# Tuning a minibinder against a Deinococcus IMPACT protein

How can a small helical protein cover a patch that mixes aromatic rings, exposed backbone and acidic side chains? It has to bury the oily surfaces without stranding the polar groups beside them. Here that patch belongs to a putative IMPACT (Imprinted ancient) family translation regulator from Deinococcus, and the sequence may represent one domain of it. All structures and effects below are predictions, with no binding measurements behind them.

Target: MNLGTGGLVRAYGGTAAACLSAAPRTLVRPRQTLTVSVPFEHVGALYHLLGTLDTVRGEETYGAHGVTLGAQLYPEDAGAFTRHLLDATRGAAVIEHGRGGA

Starting binder, 73 residues: GPAKLTKEDLEIAERMIKNMERQVKAQGVEVDMEKIKKAAMKLYEERPPKEEALGAYMRKFFEALMSYIAANQ

Folding the sequences together gives this model.
């Protein structure tokens, strides 16, 4: 009666493979929230840059300043996004990190 | 020459305009967005930018929208 670890590993291996195939395809990684504001003149740069990333975007608000939106993006993207947006907008973008996890 | 609004620019602009329309209507303000788009395009064409055509058009659109709302308060 020694189907112990060897048999269990084969069953778990097959079962584990089936479970991974049946599991949700995305293991949800937390995104961080940025509040991003740009003058209207730079809205194209904002949308093009966001389009290169895996983001979740909130509704835009508009005013004399331009456009403000919330964007949720992965932490590893936040630094590059911030640098590129500030560069593309010649420093006019305002980027605020959300108080989520912090 | 002057920057031109690309097809992609116009698609983005249309999405932004629909968002603006929703927000204005939620505040109880009725707007004719087609009229405002035409006014904004006329203003844009009078002084076309050298670059960043979408942003320049959207600024003109926002200004036209605010003028429209002020005139109809």
């Amino acid at each position: 009666m020694n189907l112990g670890t060897g048999g269990l590993v084969r069953a778990y291996g097959g079962t584990a493979a089936a479970c991974l195939s049946a599991a949700p395809r995305t293991l949800v990684r937390p995104r961080q929230t940025l509040t991003v504001s740009v003058p209207f003149e730079h809205v194209g740069a904002l949308y093009h840059l966001l389009g290169t990333l895996d983001t979740v975007r909130g509704e835009e608000t508009y005013g004399a300043h331009g456009v403000t939106l919330g964007a949720q993006l992965y932490p590893e993207d936040a630094g590059a996004f911030t640098r590129h947006l500030l560069d593309a907008t010649r420093g006019a973008a305002v980027i605020e990190h959300g108080r989520g996890g912090a | 020459g002057p920057a031109k609004l690309t097809k992609e620019d116009l698609e983005i602009a249309e999405r932004m305009i629909k968002n603006m329309e929703r927000q204005v209507k939620a505040q109880g303000v009725e707007v004719d967005m087609e009229k405002i788009k035409k006014a904004a395009m006329k203003l844009y064409e009078e002084r076309p930018p050298k670059e960043e055509a979408l942003g320049a058009y959207m600024r003109k659109f926002f200004e036209a929208l605010m003028s429209y709302i002020a005139a109809n308060q």

The site includes target helix residues V43, G44 and Y47, strand residues E60 to Y62, and loop residues F40, E41, G63 and A64. The binder meets it mainly with helices 1 and 3. Each candidate is compared with the parent sequence, the best design up to that point. Mutated positions always belong to the binder.

## 1. Positions 23, 58 and 59

The first candidate changes Q to N at position 23, M to H at 58 and R to N at 59. Binder Q23 hydrogen-bonds to target E59 and the E60 backbone. Binder M58 and R59 lie against target F40, and R59 forms a salt bridge with target E41.

The set is predicted to be strongly deleterious, and no reliable pose emerges. Shorter polar side chains may cover F40 poorly. The parent stays.

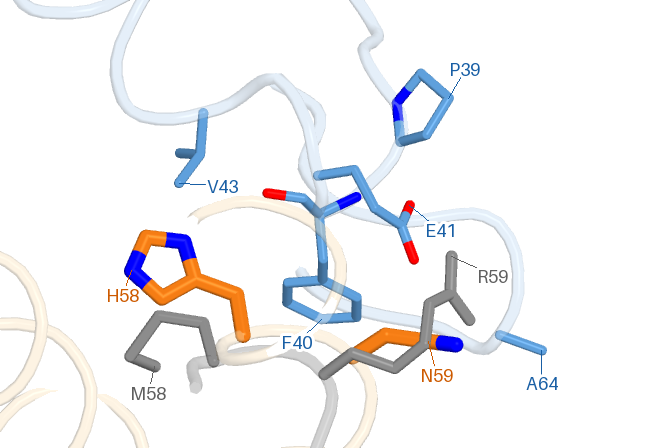
R to N at 59 and M to H at 58, overlaid on the parent pose near target F40 and E41, with old side chains gray, new ones orange and target residues blue. Dashes in these pictures mark polar contacts in a single prediction; the discussion ignores those that don't recur across predictions.

## 2. Positions 16 and 58

Next come M to W at position 16 and M to Y at 58. Binder M16 nestles among target V43, Y47 and Y62, while M58 touches target F40.

This candidate scores far below the parent, with no dependable placement. Rigid rings may not fit where flexible methionines do.

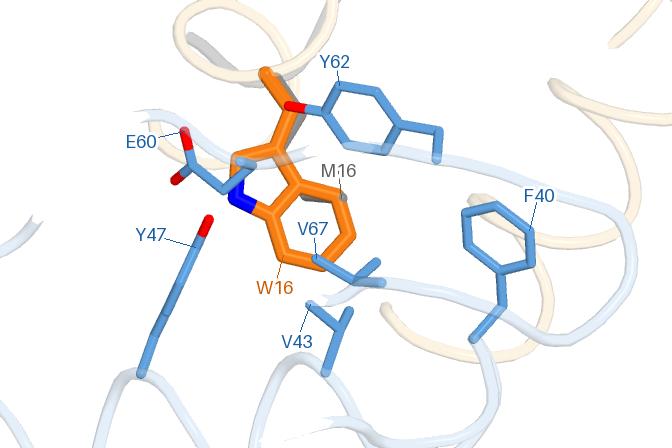
M to W at 16, overlaid on the parent pose among target V43, Y47 and Y62.

## 3. Positions 12, 55 and 59

The mutations are I to K at position 12, G to D at 55 and R to M at 59. Binder I12 rests on target Y47, G55 grazes target F40, E41 and V43, and R59 pairs with E41.

A strongly deleterious effect is predicted, and the pose is uncertain. Charges beside oily surfaces could be costly, particularly an aspartate near acidic E41.

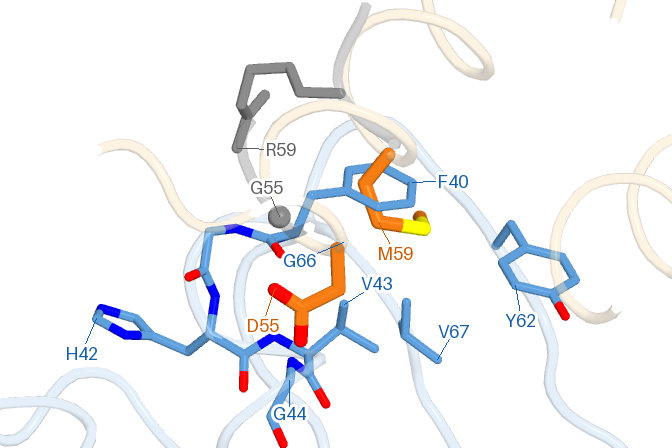
R to M at 59 and G to D at 55, overlaid on the parent pose near target F40, E41 and V43.

## 4. Positions 8, 19 and 52

This candidate carries E to D at position 8, N to H at 19 and E to K at 52. Binder E8 has no persistent contact, N19 hydrogen-bonds to target E60 and touches target Y62, and E52 lies against target E41.

It scores below the parent and cannot be placed reliably. Histidine may not reproduce the polar contact of asparagine, though any of the mutations could be responsible.

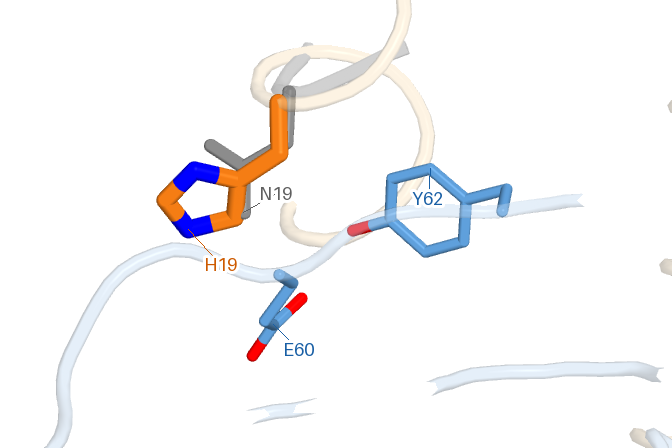
N to H at 19, beside target E60 and Y62.

## 5. Positions 15, 52 and 62

Here the changes are R to N at position 15, E to G at 52 and F to W at 62. Binder R15 brushes target Y47, E52 touches target E41, and F62 covers target F40, Y62, G63 and A64.

The combination is predicted to be beneficial and becomes the parent. Binder W62 covers the same residues, while N15 and G52 make no lasting contact. Binder M16 gains target F40 but loses a backbone hydrogen bond to target Y62, and N19 switches its hydrogen bond from target E60 to Y62. The broader ring may cover the loop better, or removing a glutamate may ease repulsion from E41.

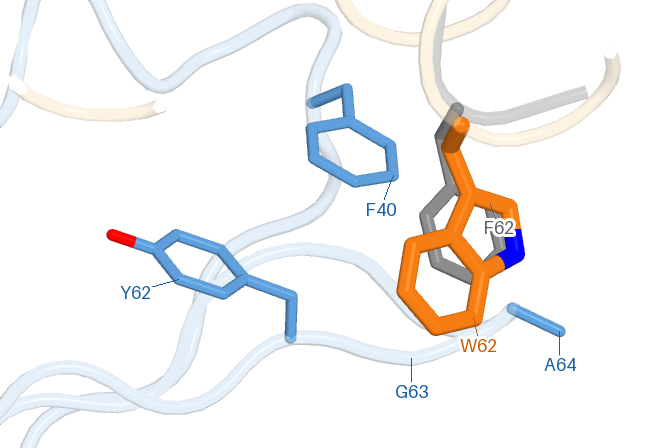
F to W at 62, against target F40, Y62, G63 and A64.

## 6. Positions 24, 59 and 62

Now V changes to A at position 24, R to M at 59 and W to H at 62. Binder V24 has no regular target contact. R59 engages target F40, E41 and the A64 backbone, and W62 spans target F40 and Y62 to A64.

The result scores far below the parent, which is retained. Binder M59 touches only target E41, and H62 only target F40. The smaller, more polar ring probably leaves the loop underpacked.

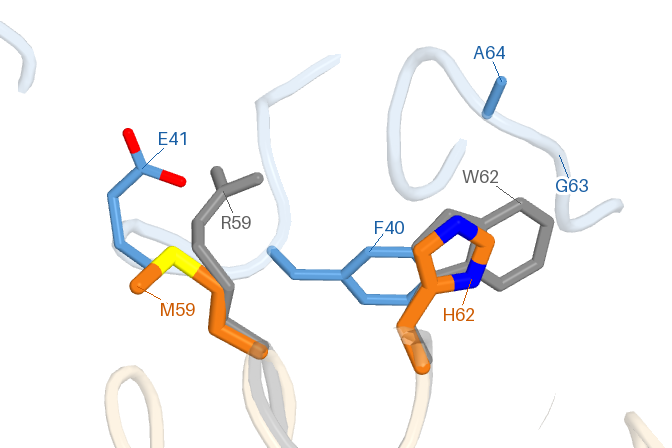
W to H at 62 and R to M at 59, with the old binder overlaid on the new pose near target F40, E41, G63 and A64.

## 7. Positions 17, 35 and 59

This round brings I to M at position 17, K to E at 35 and R to V at 59. Of the old residues, only R59 consistently meets the target, through contacts that include the E41 salt bridge.

Together these are predicted to be beneficial, and all are carried forward. Binder V59 packs against target F40 and E41, while M17 and E35 stay out of contact. Binder Q23 gains a hydrogen bond to the target Y62 backbone, and M58 reaches target V43. The salt bridge appears dispensable, perhaps because compact packing compensates.

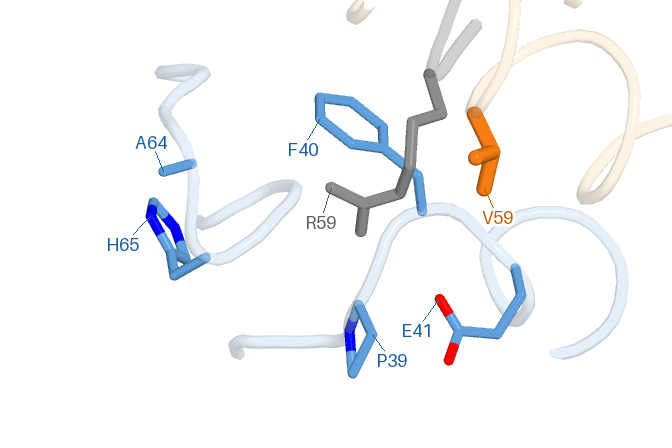
R to V at 59, near target F40, E41 and A64.

## 8. Positions 16 and 23

The pair here is M to R at position 16 and Q to E at 23. Binder M16 sits among target F40, V43, Y47 and Y62, and Q23 bonds to the Y62 backbone.

The prediction is strongly deleterious, without a credible pose. Arginine would bring charge into a hydrophobic cluster, and glutamate would approach an already acidic strand.

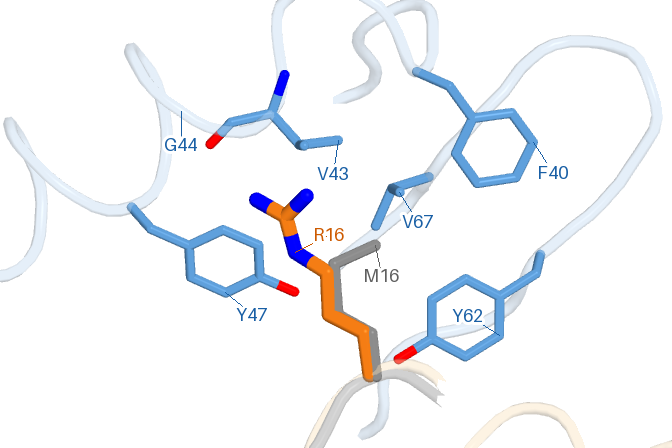
M to R at 16, overlaid on the parent pose among target F40, V43, Y47 and Y62.

## 9. Positions 21 and 67

This candidate changes E to R at position 21 and S to A at 67. Neither original residue holds a target contact.

It scores above the parent and replaces it. The new residues also stay clear of the target, and binder M58 loses its contact with target F40. Contacts do not explain the gain, although alanine may stabilize helix 3.

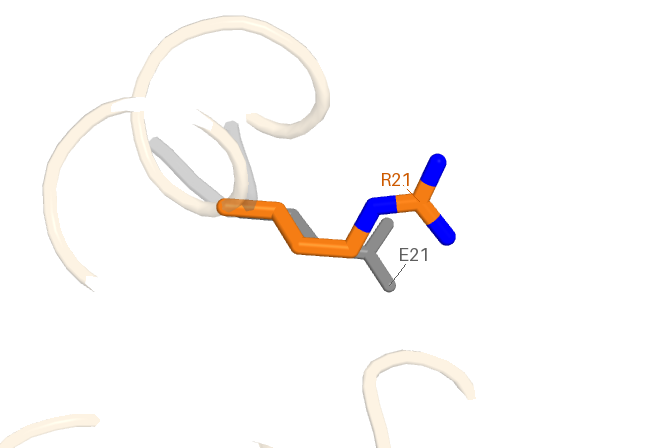
E to R at 21, with no target residue near enough to draw.

## 10. Positions 12, 20 and 55

The mutations are I to F at position 12, M to W at 20 and G to Y at 55. Binder I12 touches target Y47, M20 lies against target F40 and Y62, and G55 skims target F40, E41 and V43.

The candidate falls far below the parent and has no trustworthy pose. So much added bulk probably crowds the interface.

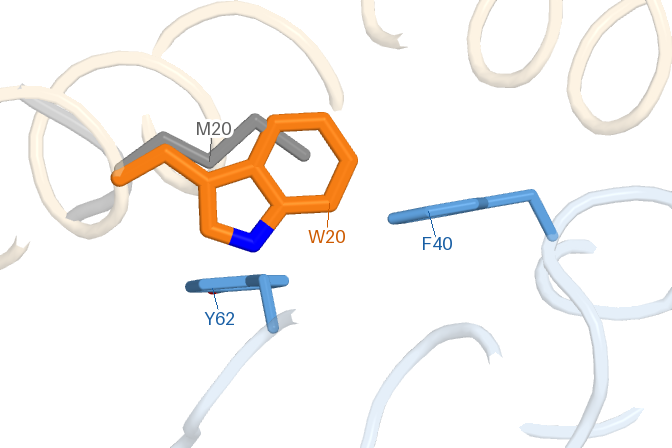
M to W at 20, overlaid on the parent pose beside target F40 and Y62.

## 11. Positions 12 and 20

Here I to V at position 12, next to target Y47, accompanies M to W at 20, next to target F40 and Y62.

This pair is predicted to be strongly deleterious, and its placement is unresolved. Tryptophan at 20 is the mutation shared with the previous candidate, which suggests it is too large, though it is never tested alone.

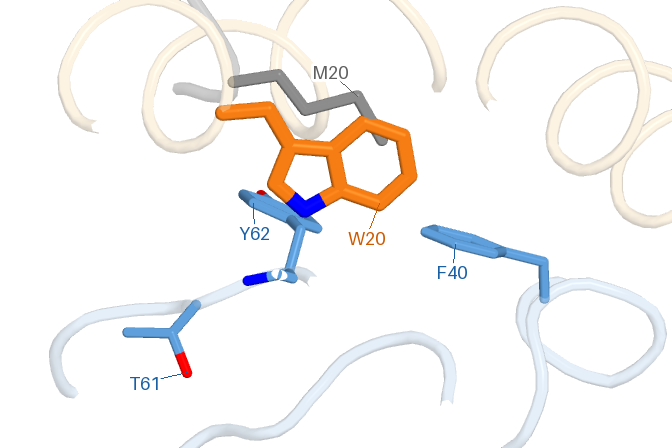
M to W at 20, overlaid on the parent pose near target F40, T61 and Y62.

## 12. Positions 20 and 58

Next are M to Y at position 20 and M to W at 58. Binder M20 contacts target F40 and Y62, while M58 rests on target V43.

The design scores far below the parent, with no convincing pose. As with earlier rings at these positions, shape may matter more than added hydrophobic area.

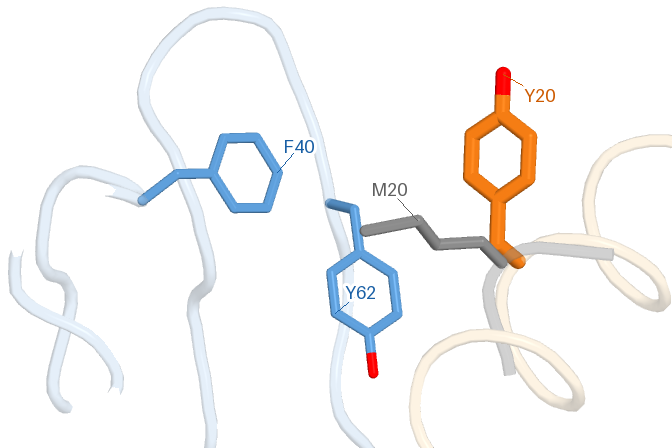
M to Y at 20, overlaid on the parent pose beside target F40 and Y62.

## 13. Positions 23 and 54

This candidate has Q to M at position 23 and L to V at 54. Binder Q23 packs against target Y62 and bonds to its backbone, and L54 covers target V43 and G44.

The effect is predicted to be neutral, so the parent stays. Binder M23 keeps the packing without the hydrogen bond, and V54 only grazes its partners. Both positions seem to allow some latitude, unless the effects cancel.

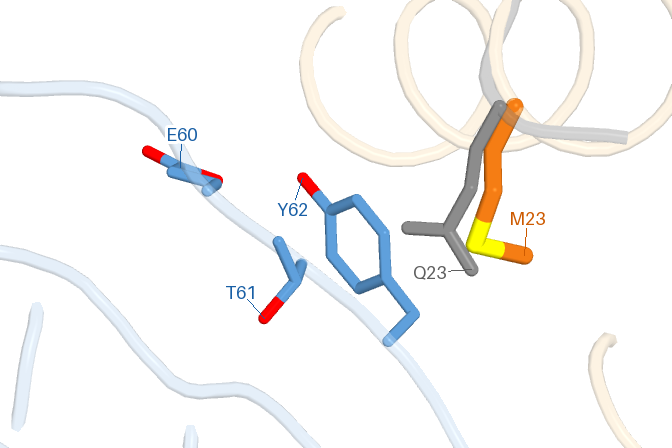
Q to M at 23, near target E60, T61 and Y62.

## 14. Positions 16, 23 and 55

The changes are M to I at position 16, Q to E at 23 and G to P at 55. Binder M16 occupies the target's aromatic cluster, Q23 meets target Y62, and G55 lies close to target F40, E41 and V43.

Together they score far below the parent and yield no secure pose. Branched isoleucine may fit poorly, glutamate adds charge near target E60, and proline could distort helix 3.

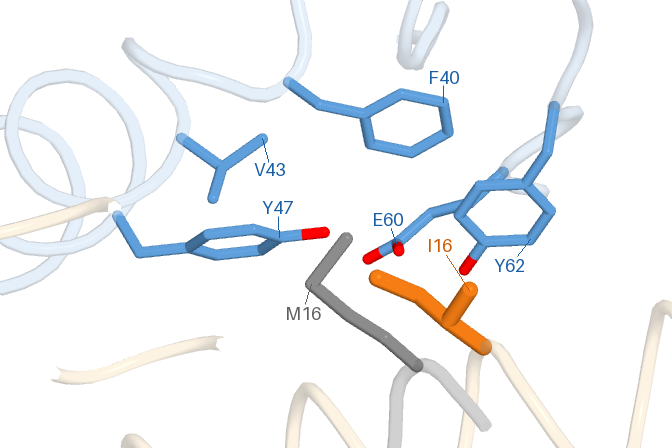
M to I at 16, overlaid on the parent pose among target F40, V43, Y47 and Y62.

## 15. Positions 19, 23 and 54

Here N changes to E at position 19, Q to M at 23 and L to W at 54. Binder N19 and Q23 both hydrogen-bond to target Y62, and L54 lies on target V43 and G44.

The set is predicted to be strongly deleterious, leaving the pose in doubt. Because M23 appears in a neutral candidate, the likelier causes are repulsion between binder E19 and target E60, or crowding by W54.

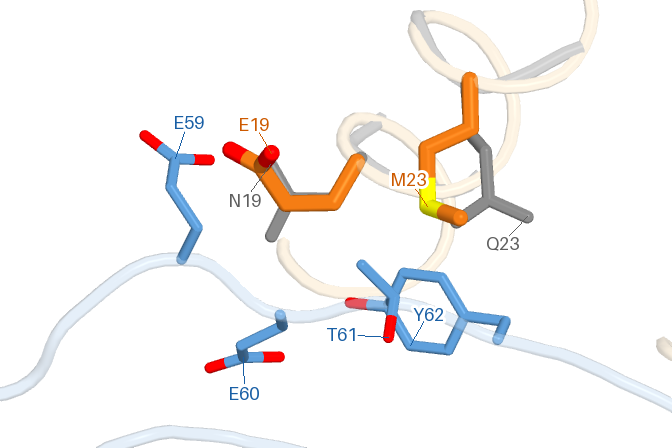
Q to M at 23 and N to E at 19, overlaid on the parent pose near target E59, E60 and Y62.

## 16. Positions 51, 59 and 62

This candidate combines E to Y at position 51, V to K at 59 and W to F at 62. Binder E51 has no stable contact, V59 touches target F40 and E41, and W62 covers target F40 and Y62 to A64.

It scores far below the parent, without a reliable pose. Undoing the valine and tryptophan packing may be the cause, although the starting design docks with a similar arginine and phenylalanine pair.

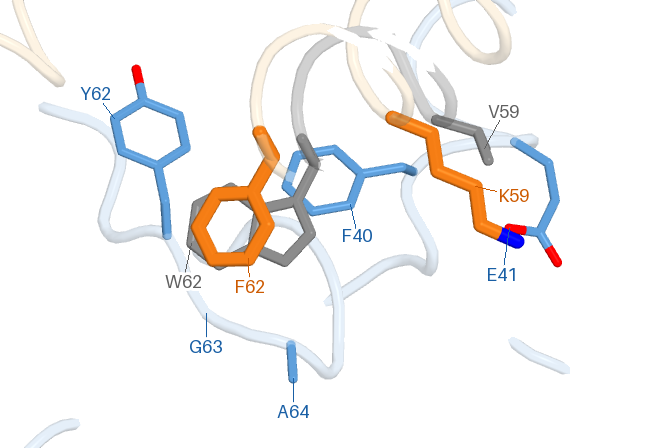
W to F at 62 and V to K at 59, near target F40, E41, G63 and A64.

## The resulting design

Candidate 9 is the best overall, carrying its own mutations and those of candidates 5 and 7. It scores far above the start, and its interface is predicted with confidence.

Final binder: GPAKLTKEDLEIAENMMKNMRRQVKAQGVEVDMEEIKKAAMKLYEERPPKEGALGAYMVKFWEALMAYIAANQ

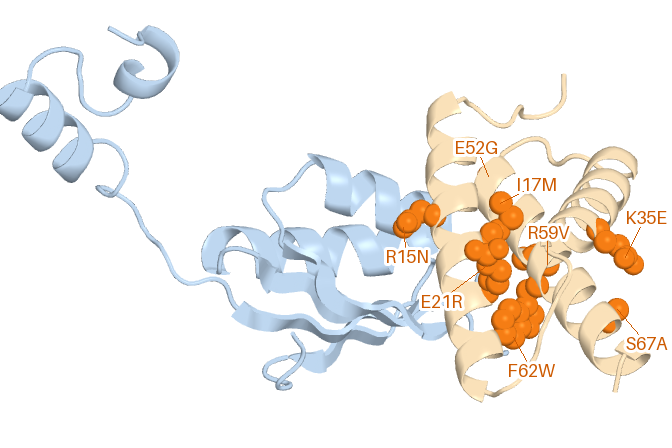
The final complex, with the target pale blue, the binder pale orange and side chains that differ from the start as orange spheres.

## What this target wants

Because mutations come in groups, individual preferences remain inferences. The predictions favor flexible hydrophobic side chains around target F40 and Y62, supplied by binder M16 and M20. Binder I12 covers target Y47, while L54 and M58 cover target V43. They also favor tryptophan at binder position 62 over the target's G63 and A64 loop, compact valine at 59, and glycine at 55, where space looks tight. Neutral amides at binder positions 19 and 23 hydrogen-bond to target Y62, with methionine apparently tolerated at 23.

The predictions argue against aromatic rings at binder positions 16, 20 and 58, charges at 12 and 16, and acidic residues at 19, 23 and 55, near the target's glutamates.